# A nanobody against a Polynucleobacter DUF4156 domain-containing protein

Target, the DUF4156 domain-containing protein: MKMVSHYLVVFLGLMLAACSTPVSQFGVYRQSDGTVGVHAPKDAKENEAQEVALEECKKEGKRTATILESRKTVNDRFPLTYIYLCR

Starting nanobody, numbered sequentially like the target: QVQLVESGGGLVQAGGSLRLSCAASGFTSSNAVMHWYRQAPGKEREWVAAIALDIGITHYADSVKGRFTISRDNAKNTVYLQMNSLKPEDTAVYYCNVTEYYGDGSQNYYWGQGTQVTVSS

In silico complex, binder last:
């Protein structure tokens, strides 16, 4: 009985976690104008990249990361690059 | 309610010019970024240009740099896309987008219905 409950909780947690791209797979960088760039891996969603950028904006005391550019690249590892305005 | 209405699309010969307008209503702050996107038949939507409304900084996709200019008229709450030296590859439905950001960290996204641009060779 107790072991069955523990398996169900762990299984449900794993299923939820499997729906997102790990943060470590993104490239993140700041630019001199205060914007944040994010190199997105294949199949990453824009909102996942936005969350990565938001954490970087917060290091500068900002509360939002708002998309400014969405650029295709020739890099097969990072087919899209996004630029975010931190405010 | 935020509403975005694009206009100014049409048929033009290669080398010609068009000016698109995006009239926005229902938001009152400069805490926003306005974008133009485009989508050609059978292709994914691609980003074209952006203007940050707080300080007027503009960004462009490489494919349109030097040919397209995004600008705004705050009095009319309208953003423009001046498209010069048009190419057949610029043929697409052009969409206006606004992303508003707020002091509590939240954002809202709004899309227009699009305007057709057709560039004949």
């Amino acid at each position: 009985m107790k072991m069955v409950s523990h398996y169900l909780v762990v299984f449900l947690g794993l299923m939820l976690a499997a729906c997102s791209t790990p943060v470590s797979q993104f490239g993140v960088y700041r630019q001199s104008d205060g914007t944040v760039g994010v190199h997105a891996p294949k199949d990453a969603k824009e909102n996942e990249a936005q969350e990565v950028a938001l954490e970087e904006c917060k290091k500068e005391g900002k509360r939002t990361a708002t998309i400014l550019e969405s650029r295709k690249t020739v890099n097969d590892r990072f087919p899209l690059t996004y630029i975010y305005l931190c405010r | 309610q935020v509403q975005l209405v694009e206009s100014g699309g049409g048929l033009v010969q290669a080398g010609g010019s068009l000016r698109l307008s995006c009239a926005a209503s229902g938001f009152t702050s400069s805490n926003a970024v306005m974008h133009w996107y485009r989508q050609a038949p059978g292709k994914e939507r691609e980003w074209v240009a952006a203007i940050a409304l707080d300080i007027g900084i503009t960004h462009y996709a490489d494919s349109v740099k030097g040919r397209f200019t995004i600008s705004r008229d705050n009095a009319k709450n309208t953003v423009y896309l001046q498209m010069n030296s048009l190419k057949p590859e610029d043929t697409a439905v052009y969409y206006c987008n606004v992303t508003e950001y707020y002091g509590d960290g939240s954002q809202n996204y709004y899309w227009g219905q699009g305007t057709q641009v057709t560039v004949s060779s």

All structures and binding outcomes here were computed rather than measured.

## CDR3 and the target's strands

The first design made two CDR3 replacements, D104G and Y109K. D104 had grazed target R63, and Y109 had no steady contact. The design underperformed its parent, the starting nanobody, by a wide margin in silico. No reliable pose emerged, which such sparse contacts did not explain.

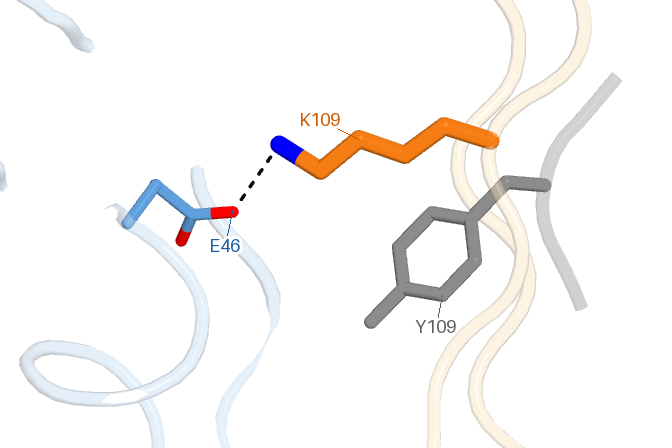
Y109K near target E46, with the old side chain gray, the new one orange and target residues blue. In every panel, a dashed line is a polar contact in that particular model; the text counts only contacts that most of the models share.

Q107I replaced a CDR3 glutamine that packed against target T66 and hydrogen-bonded to it and to the A65 backbone. This design fell far below the parent in silico, with no dependable pose. Isoleucine's side chain cannot hydrogen-bond, so the site probably needed a polar group.

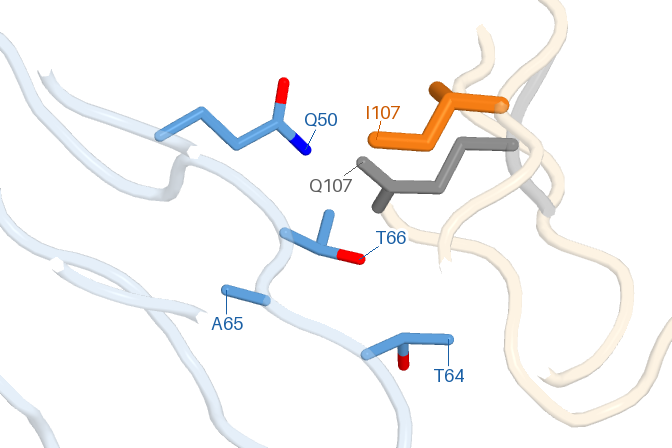
Q107I with target Q50, T64, A65 and T66.

Next came A52G in CDR2, with T99S and G105N in CDR3. A52 had brushed target L85, T99 had rested on T66, and G105 had skimmed R63 and T64. In silico, the combination underperformed badly, and its placement became uncertain. A52G and T99S each removed a methyl group, perhaps loosening the packing, but no replacement could be singled out.

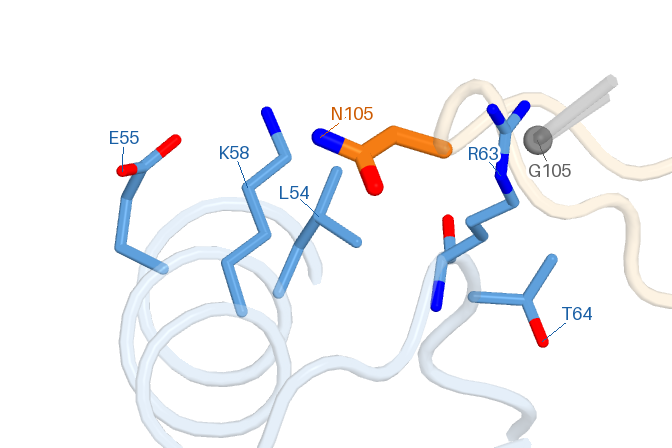
G105N laid onto the parent's pose, with target L54, E55, K58, R63 and T64.

G105L then changed only that glycine beside target R63 and T64. The design greatly underperformed in silico and had no convincing pose. A bulky hydrophobic group may have fitted poorly at this point in the loop.

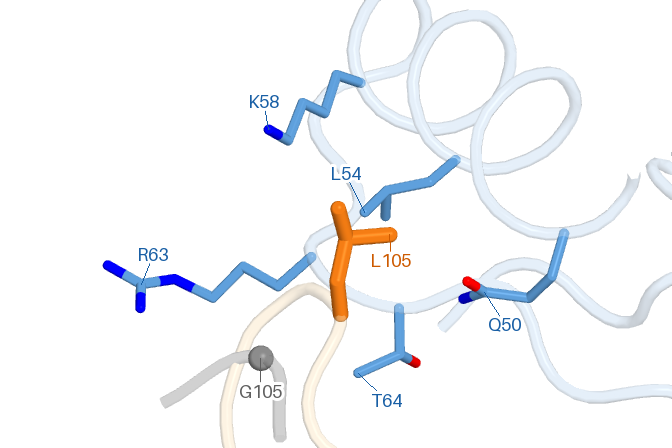
G105L laid onto the parent's pose, with target Q50, L54, K58, R63 and T64.

Another design joined I55R in CDR2 to Y101F and S106R in CDR3. Y101 had lain against target T64, T66, L85 and R87, while I55 just reached R87 and S106 just reached T64. Heavy underperformance followed in silico, with the pose unresolved. The added arginines may have been repelled by target R63 and R87, although Y101F was not tested separately.

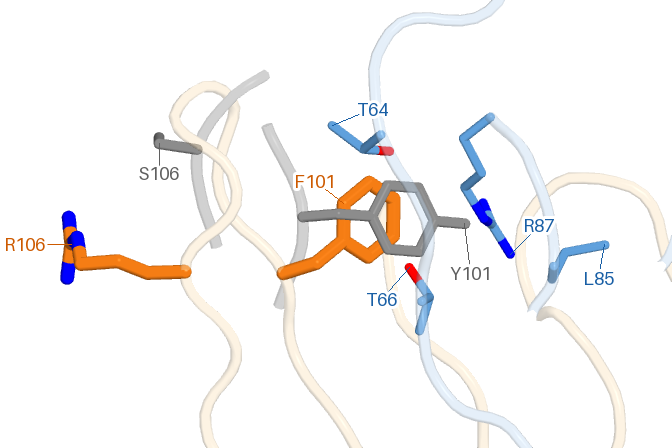
Y101F and S106R with target T64, T66, L85 and R87.

## CDR1, CDR2 and the patch around target L68

V33P replaced a CDR1 valine that sat against target T66 and L68. The parent far outperformed this design in silico. No trustworthy pose was found, possibly because proline, which constrains the backbone, could not reproduce valine's fit.

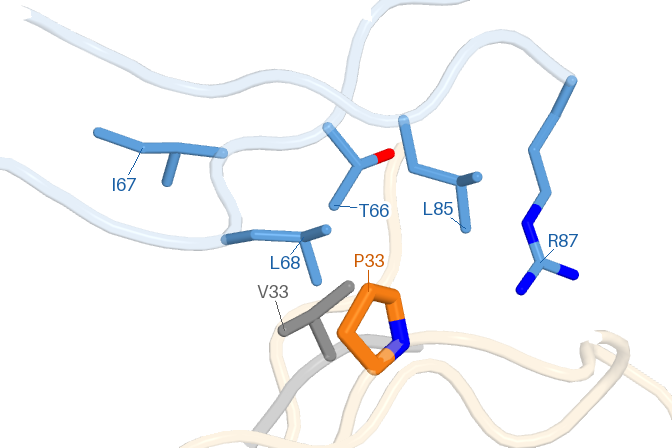
V33P with target T66, I67, L68, L85 and R87.

CDR2 then received A50W, A52I and D54H. A50 had packed against target L68, A52 had lightly touched L85, and D54 had formed a salt bridge with R87. The design underperformed severely in silico and lacked a clear pose. Crowding by the larger side chains and loss of the negative charge were both plausible causes.

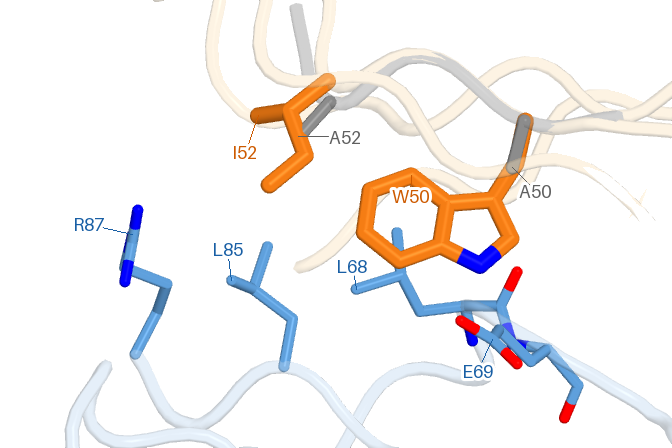
A50W and A52I laid onto the parent's pose, with target L68, E69, L85 and R87.

## CDR3 between strand and helix

G105P and Q107E altered the glycine near target R63 and T64 and the glutamine bonded to A65 and T66. Together they sharply underperformed in silico, leaving no credible pose. Proline may have distorted the loop, while glutamate lacked glutamine's hydrogen-bond donor and brought negative charge near target E46.

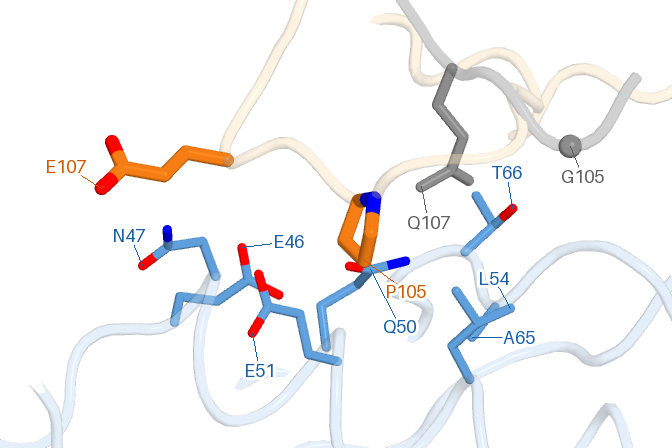
Q107E and G105P laid onto the parent's pose, with target E46, N47, Q50, E51, L54, A65 and T66.

The next design combined Y101N, Y102Q and G105D. Y101 had covered target T64, T66, L85 and R87, while Y102 had grazed T64 and G105 both R63 and T64. It outperformed the parent in silico and took its place. N101 packed on target T64 and hydrogen-bonded to T66, Q102 had no steady contact, and D105 lay against the helix at L54, its backbone bonded to Q50.

Elsewhere, binder Q107 traded its bonds to target A65 and T66 for one to E46. The binder's N31 gained a backbone hydrogen bond with target R87, and its T99 now touched target I67. CDR3 seemed to have resettled toward the helix, though no single replacement could be credited.

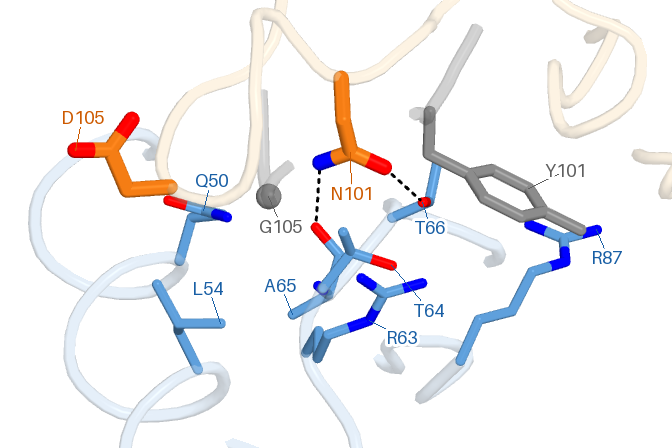
Y101N and G105D with target Q50, L54, R63, T64, A65, T66 and R87.

D54E, N101H and Y109G were applied to this new parent, in which D54 paired with target R87, N101 met T64 and T66, and Y109 hydrogen-bonded to E46. The design underperformed by a large margin in silico. E54 kept the salt bridge, and H101 kept its contacts while adding a bond to the target's A65 backbone. However, G109 no longer reached E46, and binder N31 lost its bond to R87. Those losses may have outweighed the new bond.

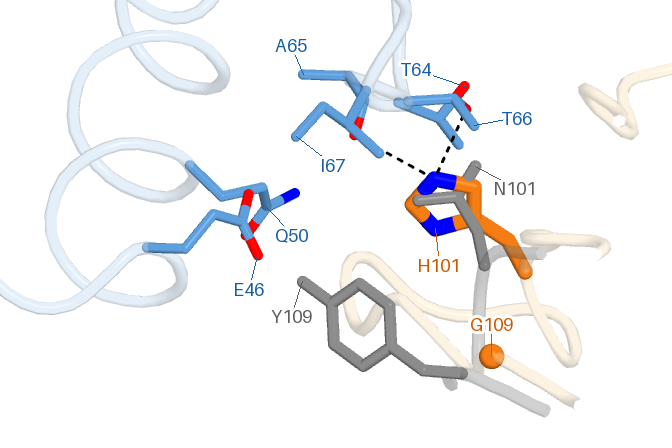
N101H and Y109G with target E46, Q50, T64, A65, T66 and I67.

## Target R87 and the strand edge

D54V alone replaced the CDR2 aspartate paired with target R87. In silico it greatly underperformed the parent. Valine only brushed the arginine. Binder N31 shifted its bonding from target R87 to T64 and T66, and binder S30 gained a backbone bond with R87, while N101 lost its bond to T66. This rearrangement apparently could not make up for the salt bridge.

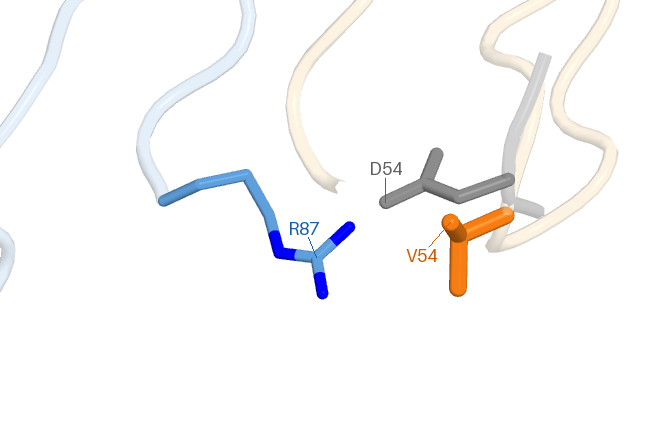
D54V with target R87.

H35V in CDR1 was paired with S106Q in CDR3. H35 had packed on target I67 and L68 and hydrogen-bonded to the I67 backbone, whereas S106 had only skimmed Q50. The pair underperformed markedly in silico. Neither new residue held a steady contact, and the bonds from binder D105 to target Q50 and from binder Q107 to the I67 backbone disappeared. Losing histidine's hold on the strand was the likelier cause.

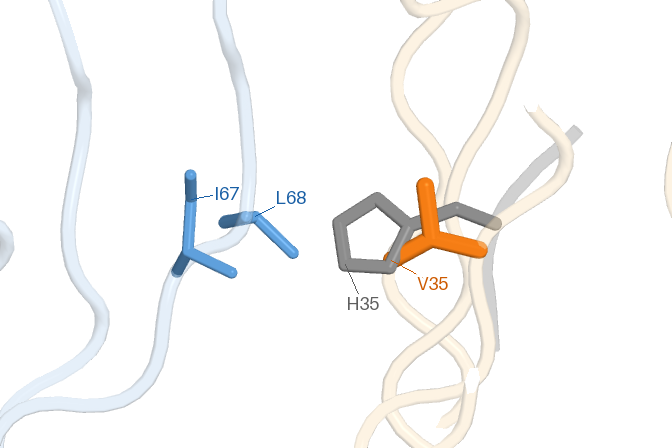
H35V with target I67 and L68.

## CDR1 and the CDR3 loop

V33L and D105Q changed the valine resting on target T66 and the aspartate contacting Q50 and L54. The parent outperformed this design by far in silico. No reliable pose remained. Both side chains had grown, so crowding at either site was possible.

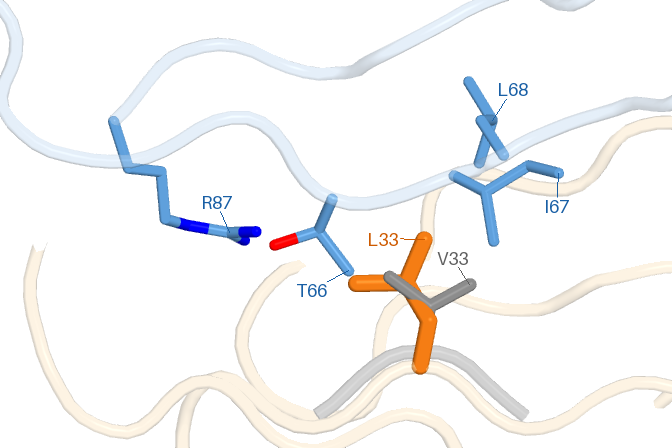
V33L with target T66, I67, L68 and R87.

D105G restored the original glycine in place of the aspartate that lay on target L54 and bonded to Q50 through its backbone. The design outperformed in silico and became the parent. G105 kept the backbone bond and gave up the packing, suggesting that the main chain mattered most here. The earlier gain had therefore not required G105D, which pointed to Y101N, Y102Q or both.

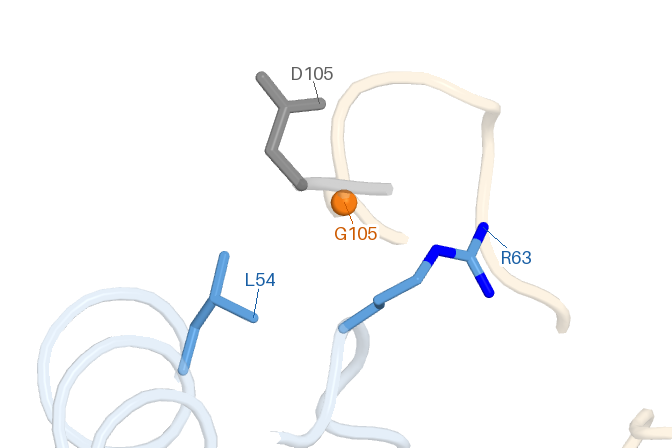
D105G with target L54 and R63.

N31Q in CDR1 came with N101K in CDR3. N31 had packed on target R87 and bonded to it through the backbone, while N101 had touched T64 and bonded to T66 and the A65 backbone. In silico, the design underperformed steeply and had no dependable pose. A long, charged lysine may have been unable to mimic asparagine's short-range bonds.

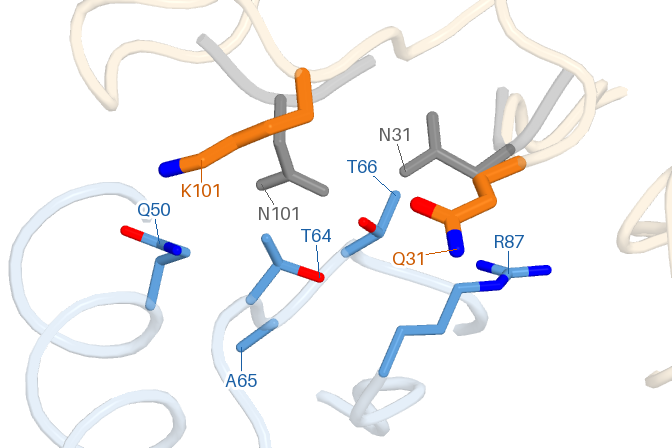
N101K and N31Q with target Q50, T64, A65, T66 and R87.

N31Q was then combined with Y109K, changing the asparagine against target R87 and the tyrosine hydrogen-bonded to E46. This design outperformed the parent in silico and was kept. Q31 preserved both kinds of contact with R87, and K109 formed a salt bridge with E46. That charge pair probably helped, though its effect was not isolated. The result also made N101K the main suspect in the preceding design. Y109K had fared differently in the first design, but there it accompanied D104G, and position 109 had started without a steady contact.

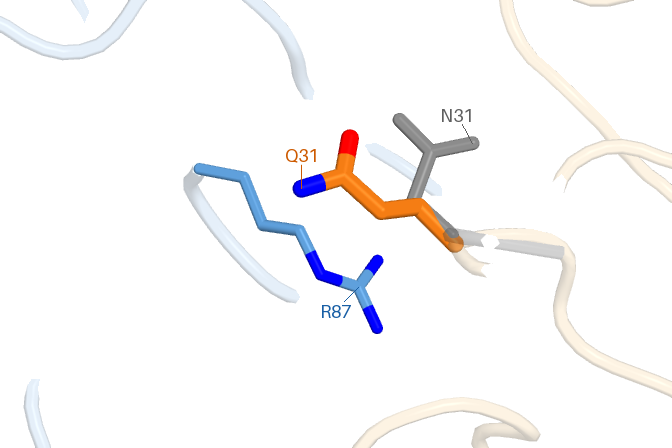
N31Q with target R87.

## What this target wants from a binder

The best design carried N31Q, Y101N, Y102Q and Y109K. It far outperformed the starting nanobody in silico, with a confidently predicted interface.

Its sequence: QVQLVESGGGLVQAGGSLRLSCAASGFTSSQAVMHWYRQAPGKEREWVAAIALDIGITHYADSVKGRFTISRDNAKNTVYLQMNSLKPEDTAVYYCNVTENQGDGSQNKYWGQGTQVTVSS

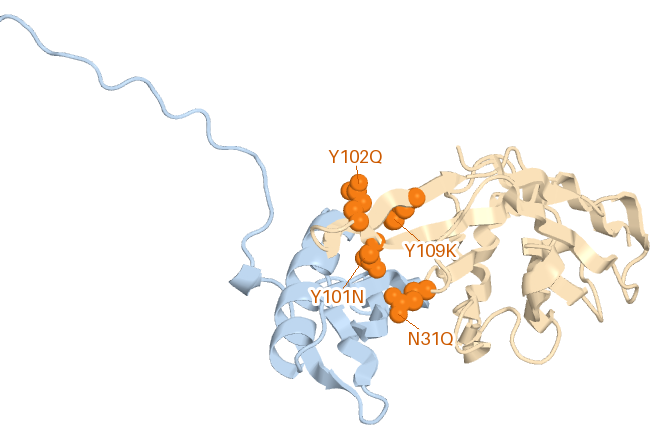
The whole final complex, with the target pale blue, the binder pale orange and side chains that differ from the start as orange spheres.

The predictions favored compact packing on the target's T66–L68 stretch, supplied by binder V33, A50, I57 and T99. Binder W47 and H59 extended the interface to target E69, and I55 covered L85. Along the strand, the models favored polar side chains able to bond to the target backbone: H35 and Q107 at I67, and a short amide, N101, at A65.

Complementary charges were also favored, with binder D54 facing target R87 and binder K109 facing target E46. Glycine at binder position 105 sufficed for a backbone bond to target Q50.

The clearest things to avoid, each tested alone, were proline at binder position 33 and hydrophobic replacements at 54, 105 and 107. Combined replacements also cautioned, less firmly, against removing H35, enlarging A50 and A52, or placing lysine at 101.